Mutating a minibinder against L-dopachrome isomerase

The target is L-dopachrome isomerase from Chattonellaceae.

Target sequence: MPFARVLIGGANLTSEKKVELASAISGVLASVIGKPESYCAVNVECSDGLVFGGSADPAAIVNVESIGFGSRDAIKGEVCEQISSAISSAAGVDEGRIYVNFSSFSHDSWGMGGNMFG

Starting binder: GGVSVTIYDVEYKAPPDVDEARAEARRRAKEIKRELKRKGFSRLAVYLIREYDPDDPDEPKEVFIVFRAFSEEQARELIRLYPGNPRVERRTLS

Predicted starting complex, target first:
């Protein structure tokens, strides 16, 4: 049940490019975290008001949420690397201006179809 | 919405050990991204790992390394850069 929220500032993407980037990130979440892609969700938005390090130059903030991240120690690092690379490739954002953070949820804090997973 | 995007999953048979397949996929993805940039293609190529149940339940699951491309031209360039006998799955997201 992974979800990634991507906010990009200082760069504009067409709706098609946003969906392409979202699809790329969806594949990363499924393969690296090890969950069916049918349970992955990704949203890509562009912002007029993002400041990073005191600058409005292109930047991005990524929130990755999941019911756990698997047992491998390298999972978050690999997700971070692949997401940062995808955003840089799609939007021309310097990877050093991309924050990626991770939040883990319990099963009883995540619902779908009107039901909780826990 | 009114957005339509076609994806091309280029699938390569991989070592049966998923961790080994991921290491190979990660290494190969870095090479592909670099070469796509040099040739003027989008560097937007990601990898994923897929496991398939075999037709014969006595056989182990098959593991595939998948590179996701967003045009037929990009998929062809991926195949040229990472030689093998891949399968290509085309899907339209709309």
């Amino acid at each position: 049940m992974p979800f990634a929220r991507v906010l990009i500032g200082g760069a504009n993407l067409t709706s098609e490019k946003k969906v392409e980037l979202a699809s790329a990130i969806s594949g990363v979440l499924a393969s690296v975290i090890g969950k069916p892609e049918s349970y992955c969700a990704v949203n890509v938005e562009c912002s007029d008001g993002l400041v990073f390090g005191g600058s409005a130059d292109p930047a991005a903030i990524v929130n990755v949420e999941s019911i756990g991240f698997g047992s491998r120690d390298a999972i978050k690092g690999e997700v971070c690397e692949q997401i940062s690379s995808a955003i840089s490739s799609a939007a021309g954002v310097d990877e050093g201006r991309i924050y990626v953070n991770f939040s883990s949820f319990s099963h009883d804090s995540w619902g779908m179809g009107g039901n909780m997973f826990g | 919405g009114g957005v339509s995007v076609t994806i091309y999953d280029v699938e390569y048979k991989a070592p049966p050990d998923v961790d080994e397949a991921r290491a190979e996929a990660r290494r190969r993805a870095k090479e592909i991204k670099r070469e796509l940039k040099r040739k003027g293609f989008s560097r937007l190529a990601v990898y994923l790992i897929r496991e398939y149940d075999p037709d014969d339940p006595d056989e182990p699951k098959e593991v595939f390394i998948v590179f996701r491309a967003f045009s037929e031209e990009q998929a062809r360039e991926l195949i040229r850069l990472y030689p093998g006998n891949p399968r290509v799955e085309r899907r339209t997201l709309s």

All structures and outcomes here come from computation, and none is measured.

Problem: What does R68W, on the binder's third strand, do to the starting design?

Solution: It is predicted to be very harmful. R68 hydrogen-bonds to the backbone and side chain of target S23 and forms a salt bridge with target E37. The variant cannot be placed reliably, perhaps because tryptophan is rigid and uncharged. The start remains the running best.

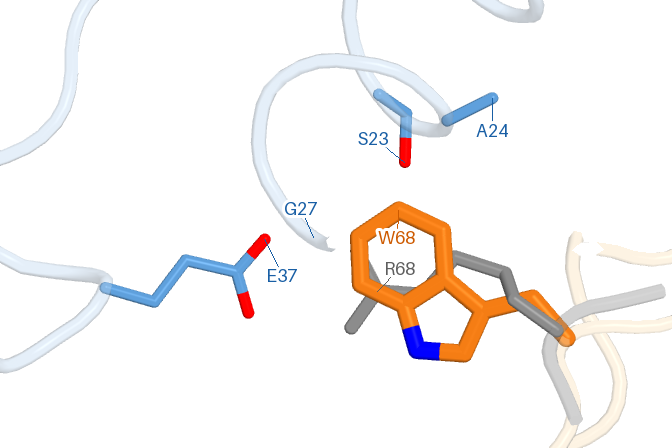
R68W overlaid on the earlier pose, with the old side chain gray, the new one orange and target S23, A24, G27 and E37 blue. The close-ups each come from a single predicted structure, whose polar contacts are dashed; only those that persist from model to model count as bonds in the text.

Problem: How do R22D, R43S and V46D fare together?

Solution: The variant is a far poorer predicted binder, with no dependable pose. Binder R22, on the first helix, meets target S31 and R72, while loop residue R43 only grazes the surface. On the second strand, V46 rests on target A24 and V28. Burying aspartate there is probably costly, though the mutations are not separated.

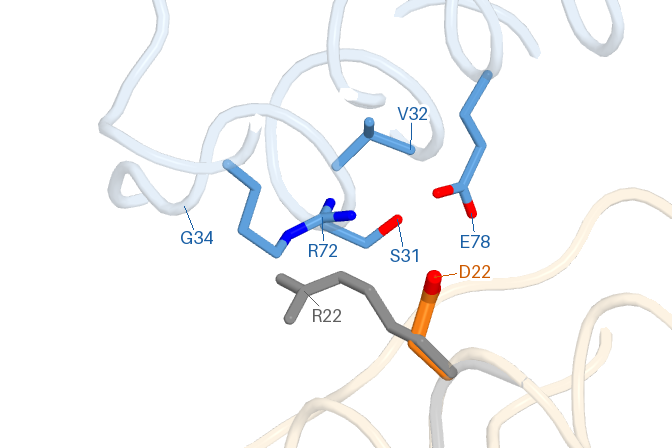
R22D overlaid on the earlier pose, near target S31, R72 and E78.

Problem: What follows from R68S?

Solution: This mutation is predicted to be very harmful, and the binder's placement becomes uncertain. Serine can hydrogen-bond, but it is likely too short to reach target S23 and offers no charge to target E37.

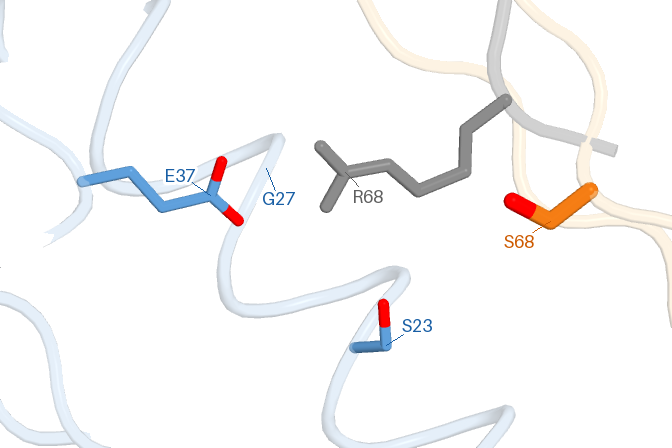
R68S superimposed on the earlier pose, with target S23, G27 and E37.

Problem: What happens with R22K, R26E and Y47W?

Solution: A much poorer predicted binder results, without a reliable pose. R26, on the binder's first helix, pairs with target E81, which glutamate would be expected to repel. Y47, on the second strand, hydrogen-bonds to and lies against target Q82. Enlarging it or shortening binder R22 could also contribute.

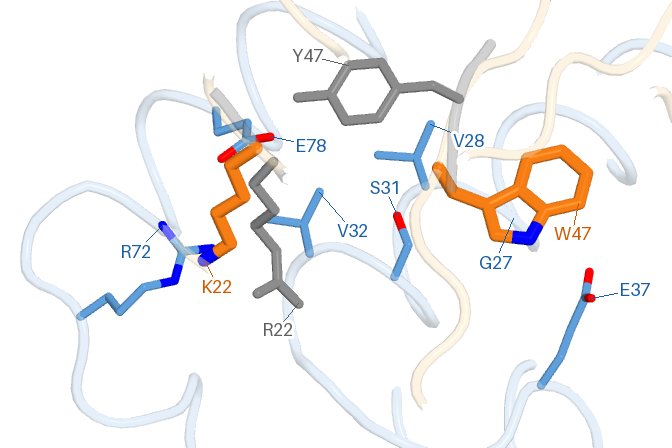
Y47W and R22K overlaid on the earlier pose, near target S31, R72 and E78.

Problem: How does the loop mutation F70M compare with the running best?

Solution: It is predicted to be harmful. F70 covers target E20 and A24, whereas methionine keeps only A24, suggesting that the flat ring fits this helix face better. A new salt bridge from binder R26 to target E78 does not make up the difference.

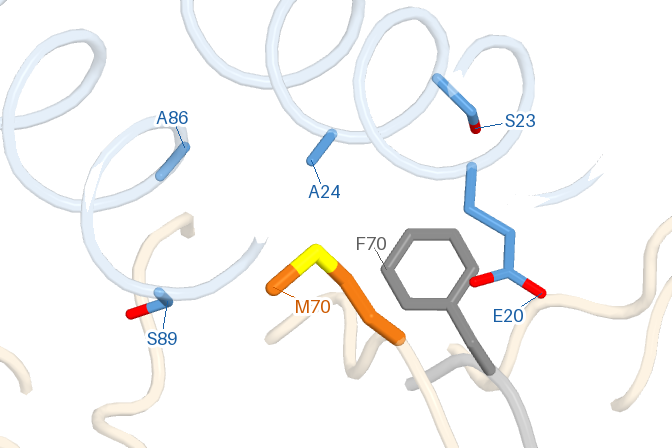
F70M beside target E20, S23 and A24.

Problem: What do K39R, Y47G and A69V do together?

Solution: They are predicted to be very harmful, leaving no trustworthy pose. Binder K39 and A69 have no lasting target contacts, so suspicion falls on removing the tyrosine that meets target Q82, although this variant alone cannot establish that.

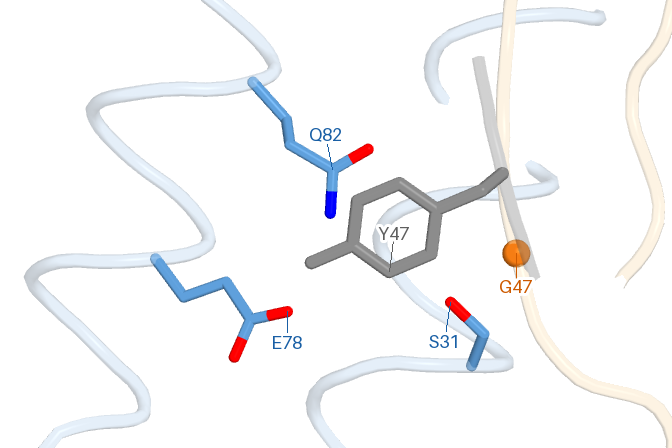
Y47G overlaid on the earlier pose, with target S31, E78 and Q82.

Problem: How does a variant with R26Q, K33R and V46I fare?

Solution: It is a poorer predicted binder. On the first helix, Q26 trades a salt bridge with target E81 for a hydrogen bond to target E78. Binder R33 takes over that bridge but loses lysine's hydrogen bond to target S85. Binder I46 adds target G27 to its packing. The rearranged polar pairs or the extra bulk may be responsible.

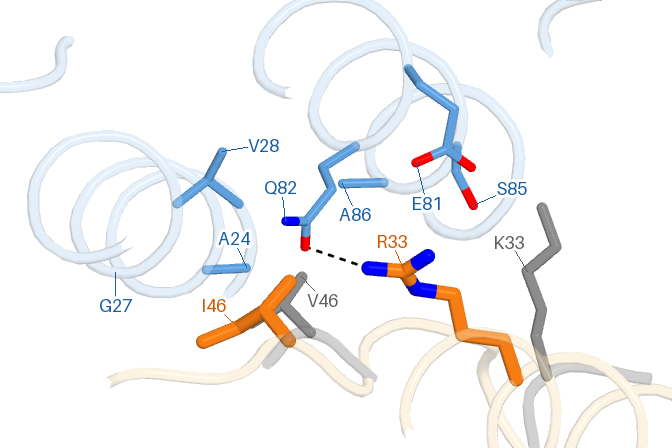
V46I and K33R with target A24, G27, V28, E81 and S85.

Problem: What is the effect of R26Q, L44Q and F70W?

Solution: The combination is predicted to be very harmful, and no clear docking emerges. L44, in a binder loop, nestles against target E20, L21 and A86, where a polar amide may fit badly. Neutralizing binder R26 and enlarging F70 are other possible causes.

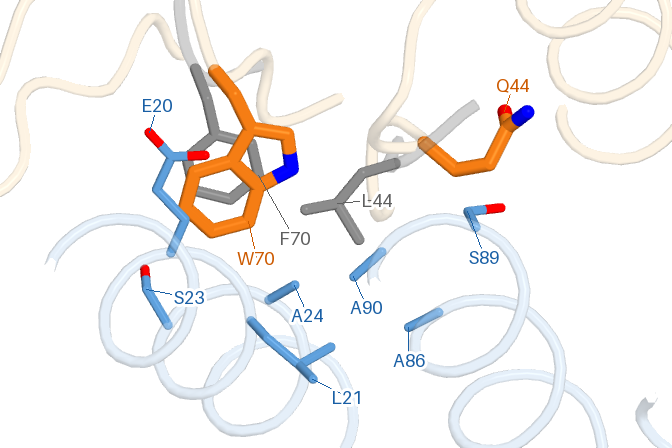
F70W and L44Q overlaid on the earlier pose, near target E20, L21, A24 and A86.

Problem: What does R68Y do?

Solution: It gives a far poorer predicted binder that cannot be positioned with confidence. Tyrosine's hydroxyl presumably cannot replace a charged group that links target S23 and E37.

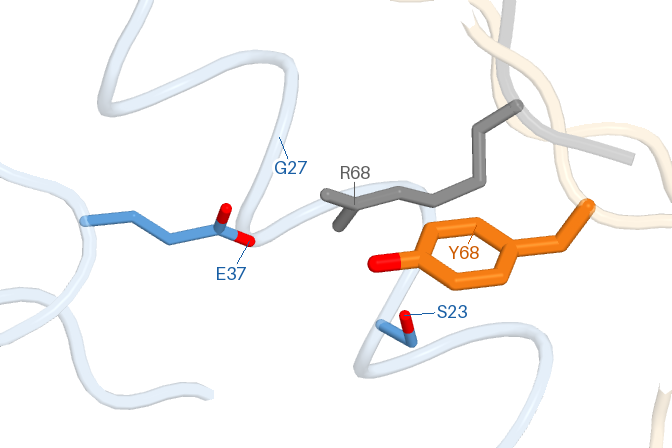
R68Y superimposed on the earlier pose, with target S23, G27 and E37.

Problem: What happens with Y47G alone?

Solution: It is predicted to be very harmful, again without a reliable pose, so the damage needs neither K39R nor A69V. Glycine removes the side chain that meets target Q82 and may also loosen the binder's strand.

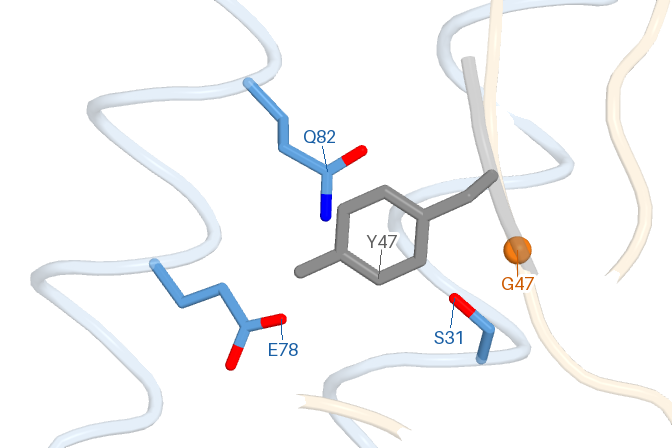
Y47G set on the earlier pose, beside target S31, E78 and Q82.

Problem: How does Y47T fare?

Solution: The variant is a much poorer predicted binder, and its docking is uncertain. Threonine generally suits strands and has a hydroxyl, so the likelier shortcoming is its limited reach toward target Q82.

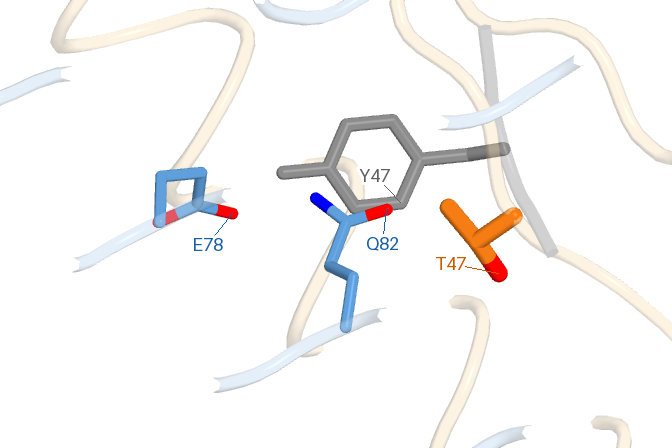
Y47T with target E78 and Q82.

Problem: What comes of I7L, R68Q and F70R?

Solution: Together they are predicted to be very harmful, with no convincing placement. I7, on the binder's first strand, only brushes target S23. More plausible causes are the loss of the charge facing target E37 and the replacement of the ring covering target A24 with a charged group.

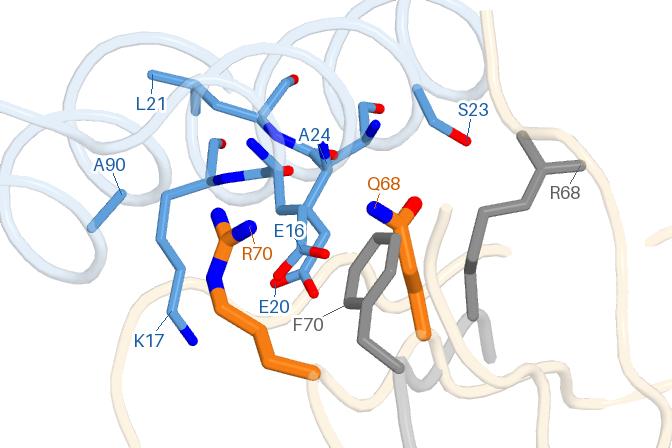
R68Q and F70R overlaid on the earlier pose, near target E20, S23 and A24.

Problem: How do V3N, Y47L and I49L change the design?

Solution: They make it a far poorer predicted binder with an unresolved pose. Binder V3 sits in a loop against target S15, E16 and V19, while binder I49 skims target S31. Making position 3 polar or position 47 purely hydrophobic could each hurt.

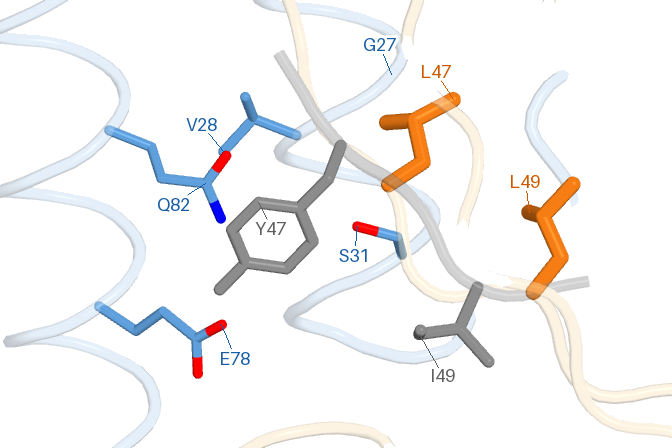
Y47L and I49L overlaid on the earlier pose, near target S31, E78 and Q82.

Problem: What is the result of R68K?

Solution: It is predicted to be harmful, though less so than tryptophan, serine or tyrosine there. Lysine keeps both hydrogen bonds to target S23 and the bridge to target E37, which argues for a long, positive side chain. The remaining cost may lie elsewhere: binder R26 switches from target E81 to E78, and binder K33 loses target S85.

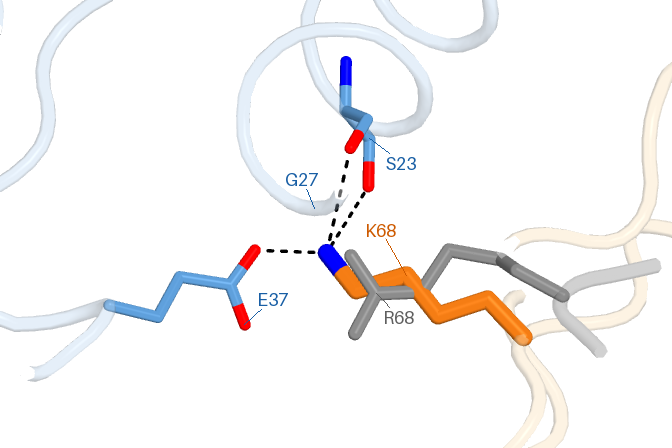
R68K with target S23, G27 and E37.

Problem: What does Y47M do?

Solution: This mutation is predicted to be very harmful and yields no dependable pose. Methionine is long but hydrogen-bonds poorly, so length alone seems insufficient beside target Q82.

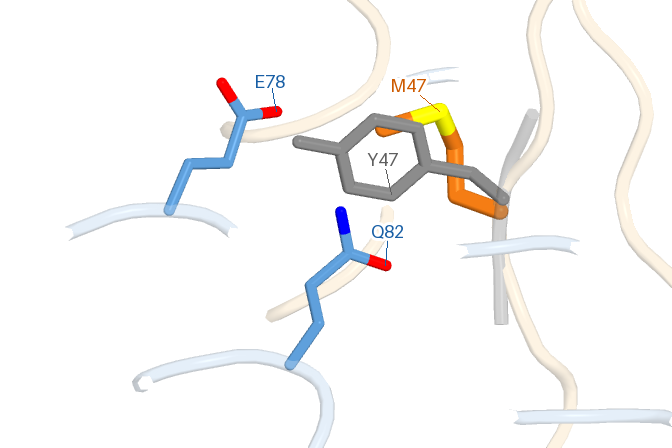
Y47M superimposed on the earlier pose, with target E78 and Q82.

Problem: How does V3A compare with the running best, still the starting design?

Solution: It is a poorer predicted binder. Alanine keeps target S15 and E16 but no longer reaches target V19, suggesting that this small hydrophobic contact matters.

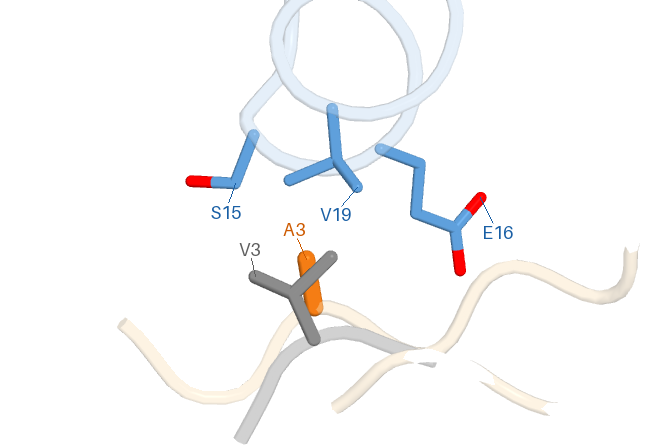
V3A beside target S15, E16 and V19.

Problem: What happens with A45F, Y47R and Q74H?

Solution: The variant is a far better predicted binder and becomes the running best. R47 still lies against target Q82, now with a backbone hydrogen bond, and adds salt bridges to target E78 and E81. Binder F70 gains target S23, while binder R22 and R68 each lose a hydrogen bond. Positions 45, in a loop, and 74, on the second helix, make no steady target contact before or after. Arginine's match to the acidic patch is the likeliest explanation, but it is not isolated. All three mutations carry forward.

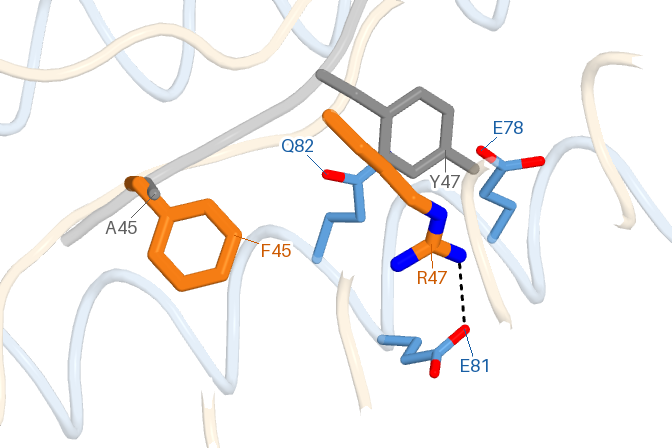
Y47R and A45F with target E78, E81 and Q82.

Problem: What do R47Y, R68L and L93F do to this running best?

Solution: They are predicted to be very harmful, and the pose becomes unreliable. The first two remove the charges that pair with target E78, E81 and E37, which probably explains much of the loss. L93, on the binder's fourth strand, only grazes target V19 and S23. None is kept.

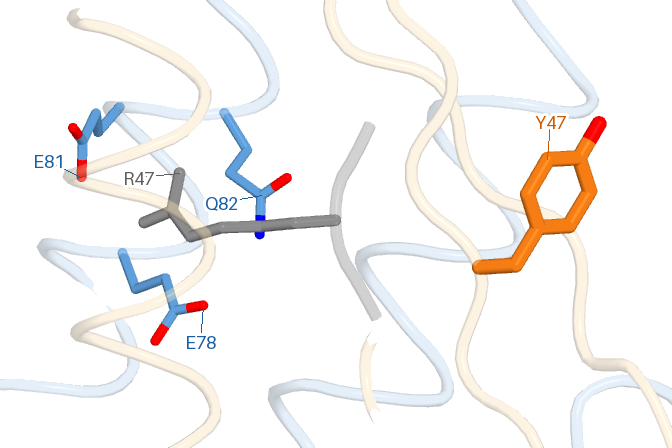
R47Y overlaid on the earlier pose, with target E78, E81 and Q82.

Problem: How does L81I, on the binder's second helix, fare?

Solution: It is predicted to be helpful and joins the running best. Neither side chain steadily touches the target. Elsewhere, binder L48 gains packing against target V28, and binder R47 loses its bridge to target E78. These contacts do not clearly explain the gain.

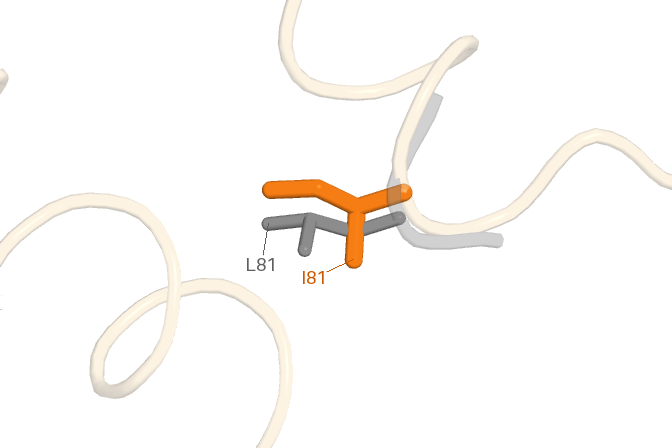
L81I, with no target residue near enough to be drawn.

The overall best carries A45F, Y47R, Q74H and L81I. It is a far better predicted binder than the start, with a confidently modelled interface.

Final binder: GGVSVTIYDVEYKAPPDVDEARAEARRRAKEIKRELKRKGFSRLFVRLIREYDPDDPDEPKEVFIVFRAFSEEHARELIRIYPGNPRVERRTLS

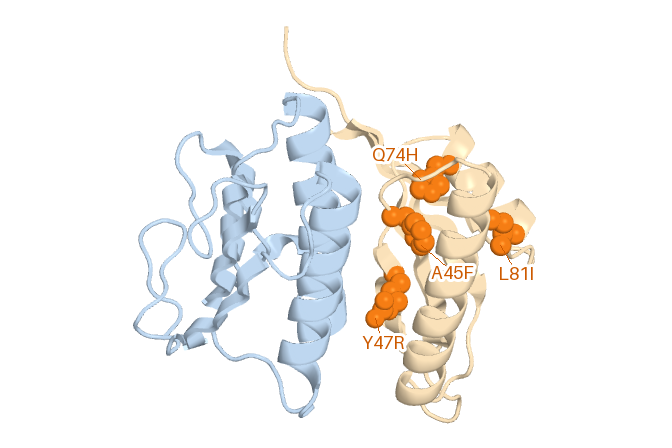
The final complex, with the target pale blue, the binder pale orange and the side chains that differ from the start as orange spheres.

The predictions favor long, positive side chains facing this target's acidic residues. Binder position 68 does best with arginine, linking target S23 and E37, and lysine is a poorer substitute. At binder position 47, the best designs have arginine against target Q82, sharing target E81 with binder R26, while binder K33 hydrogen-bonds to target S85.

The predictions also favor keeping the hydrophobic packing: binder V3 and V5 on target V19, binder L44 on target L21 and A86, binder V46 and L48 around target V28, and the ring of binder F70 across target E20, S23 and A24. They argue against neutral residues at binder position 68, short or nonpolar ones at 47, trimming V3 and replacing F70. Acidic residues at 22, 26 or 46 and polar ones at 3 or 44 also look unfavorable, although that evidence comes only from combined mutations.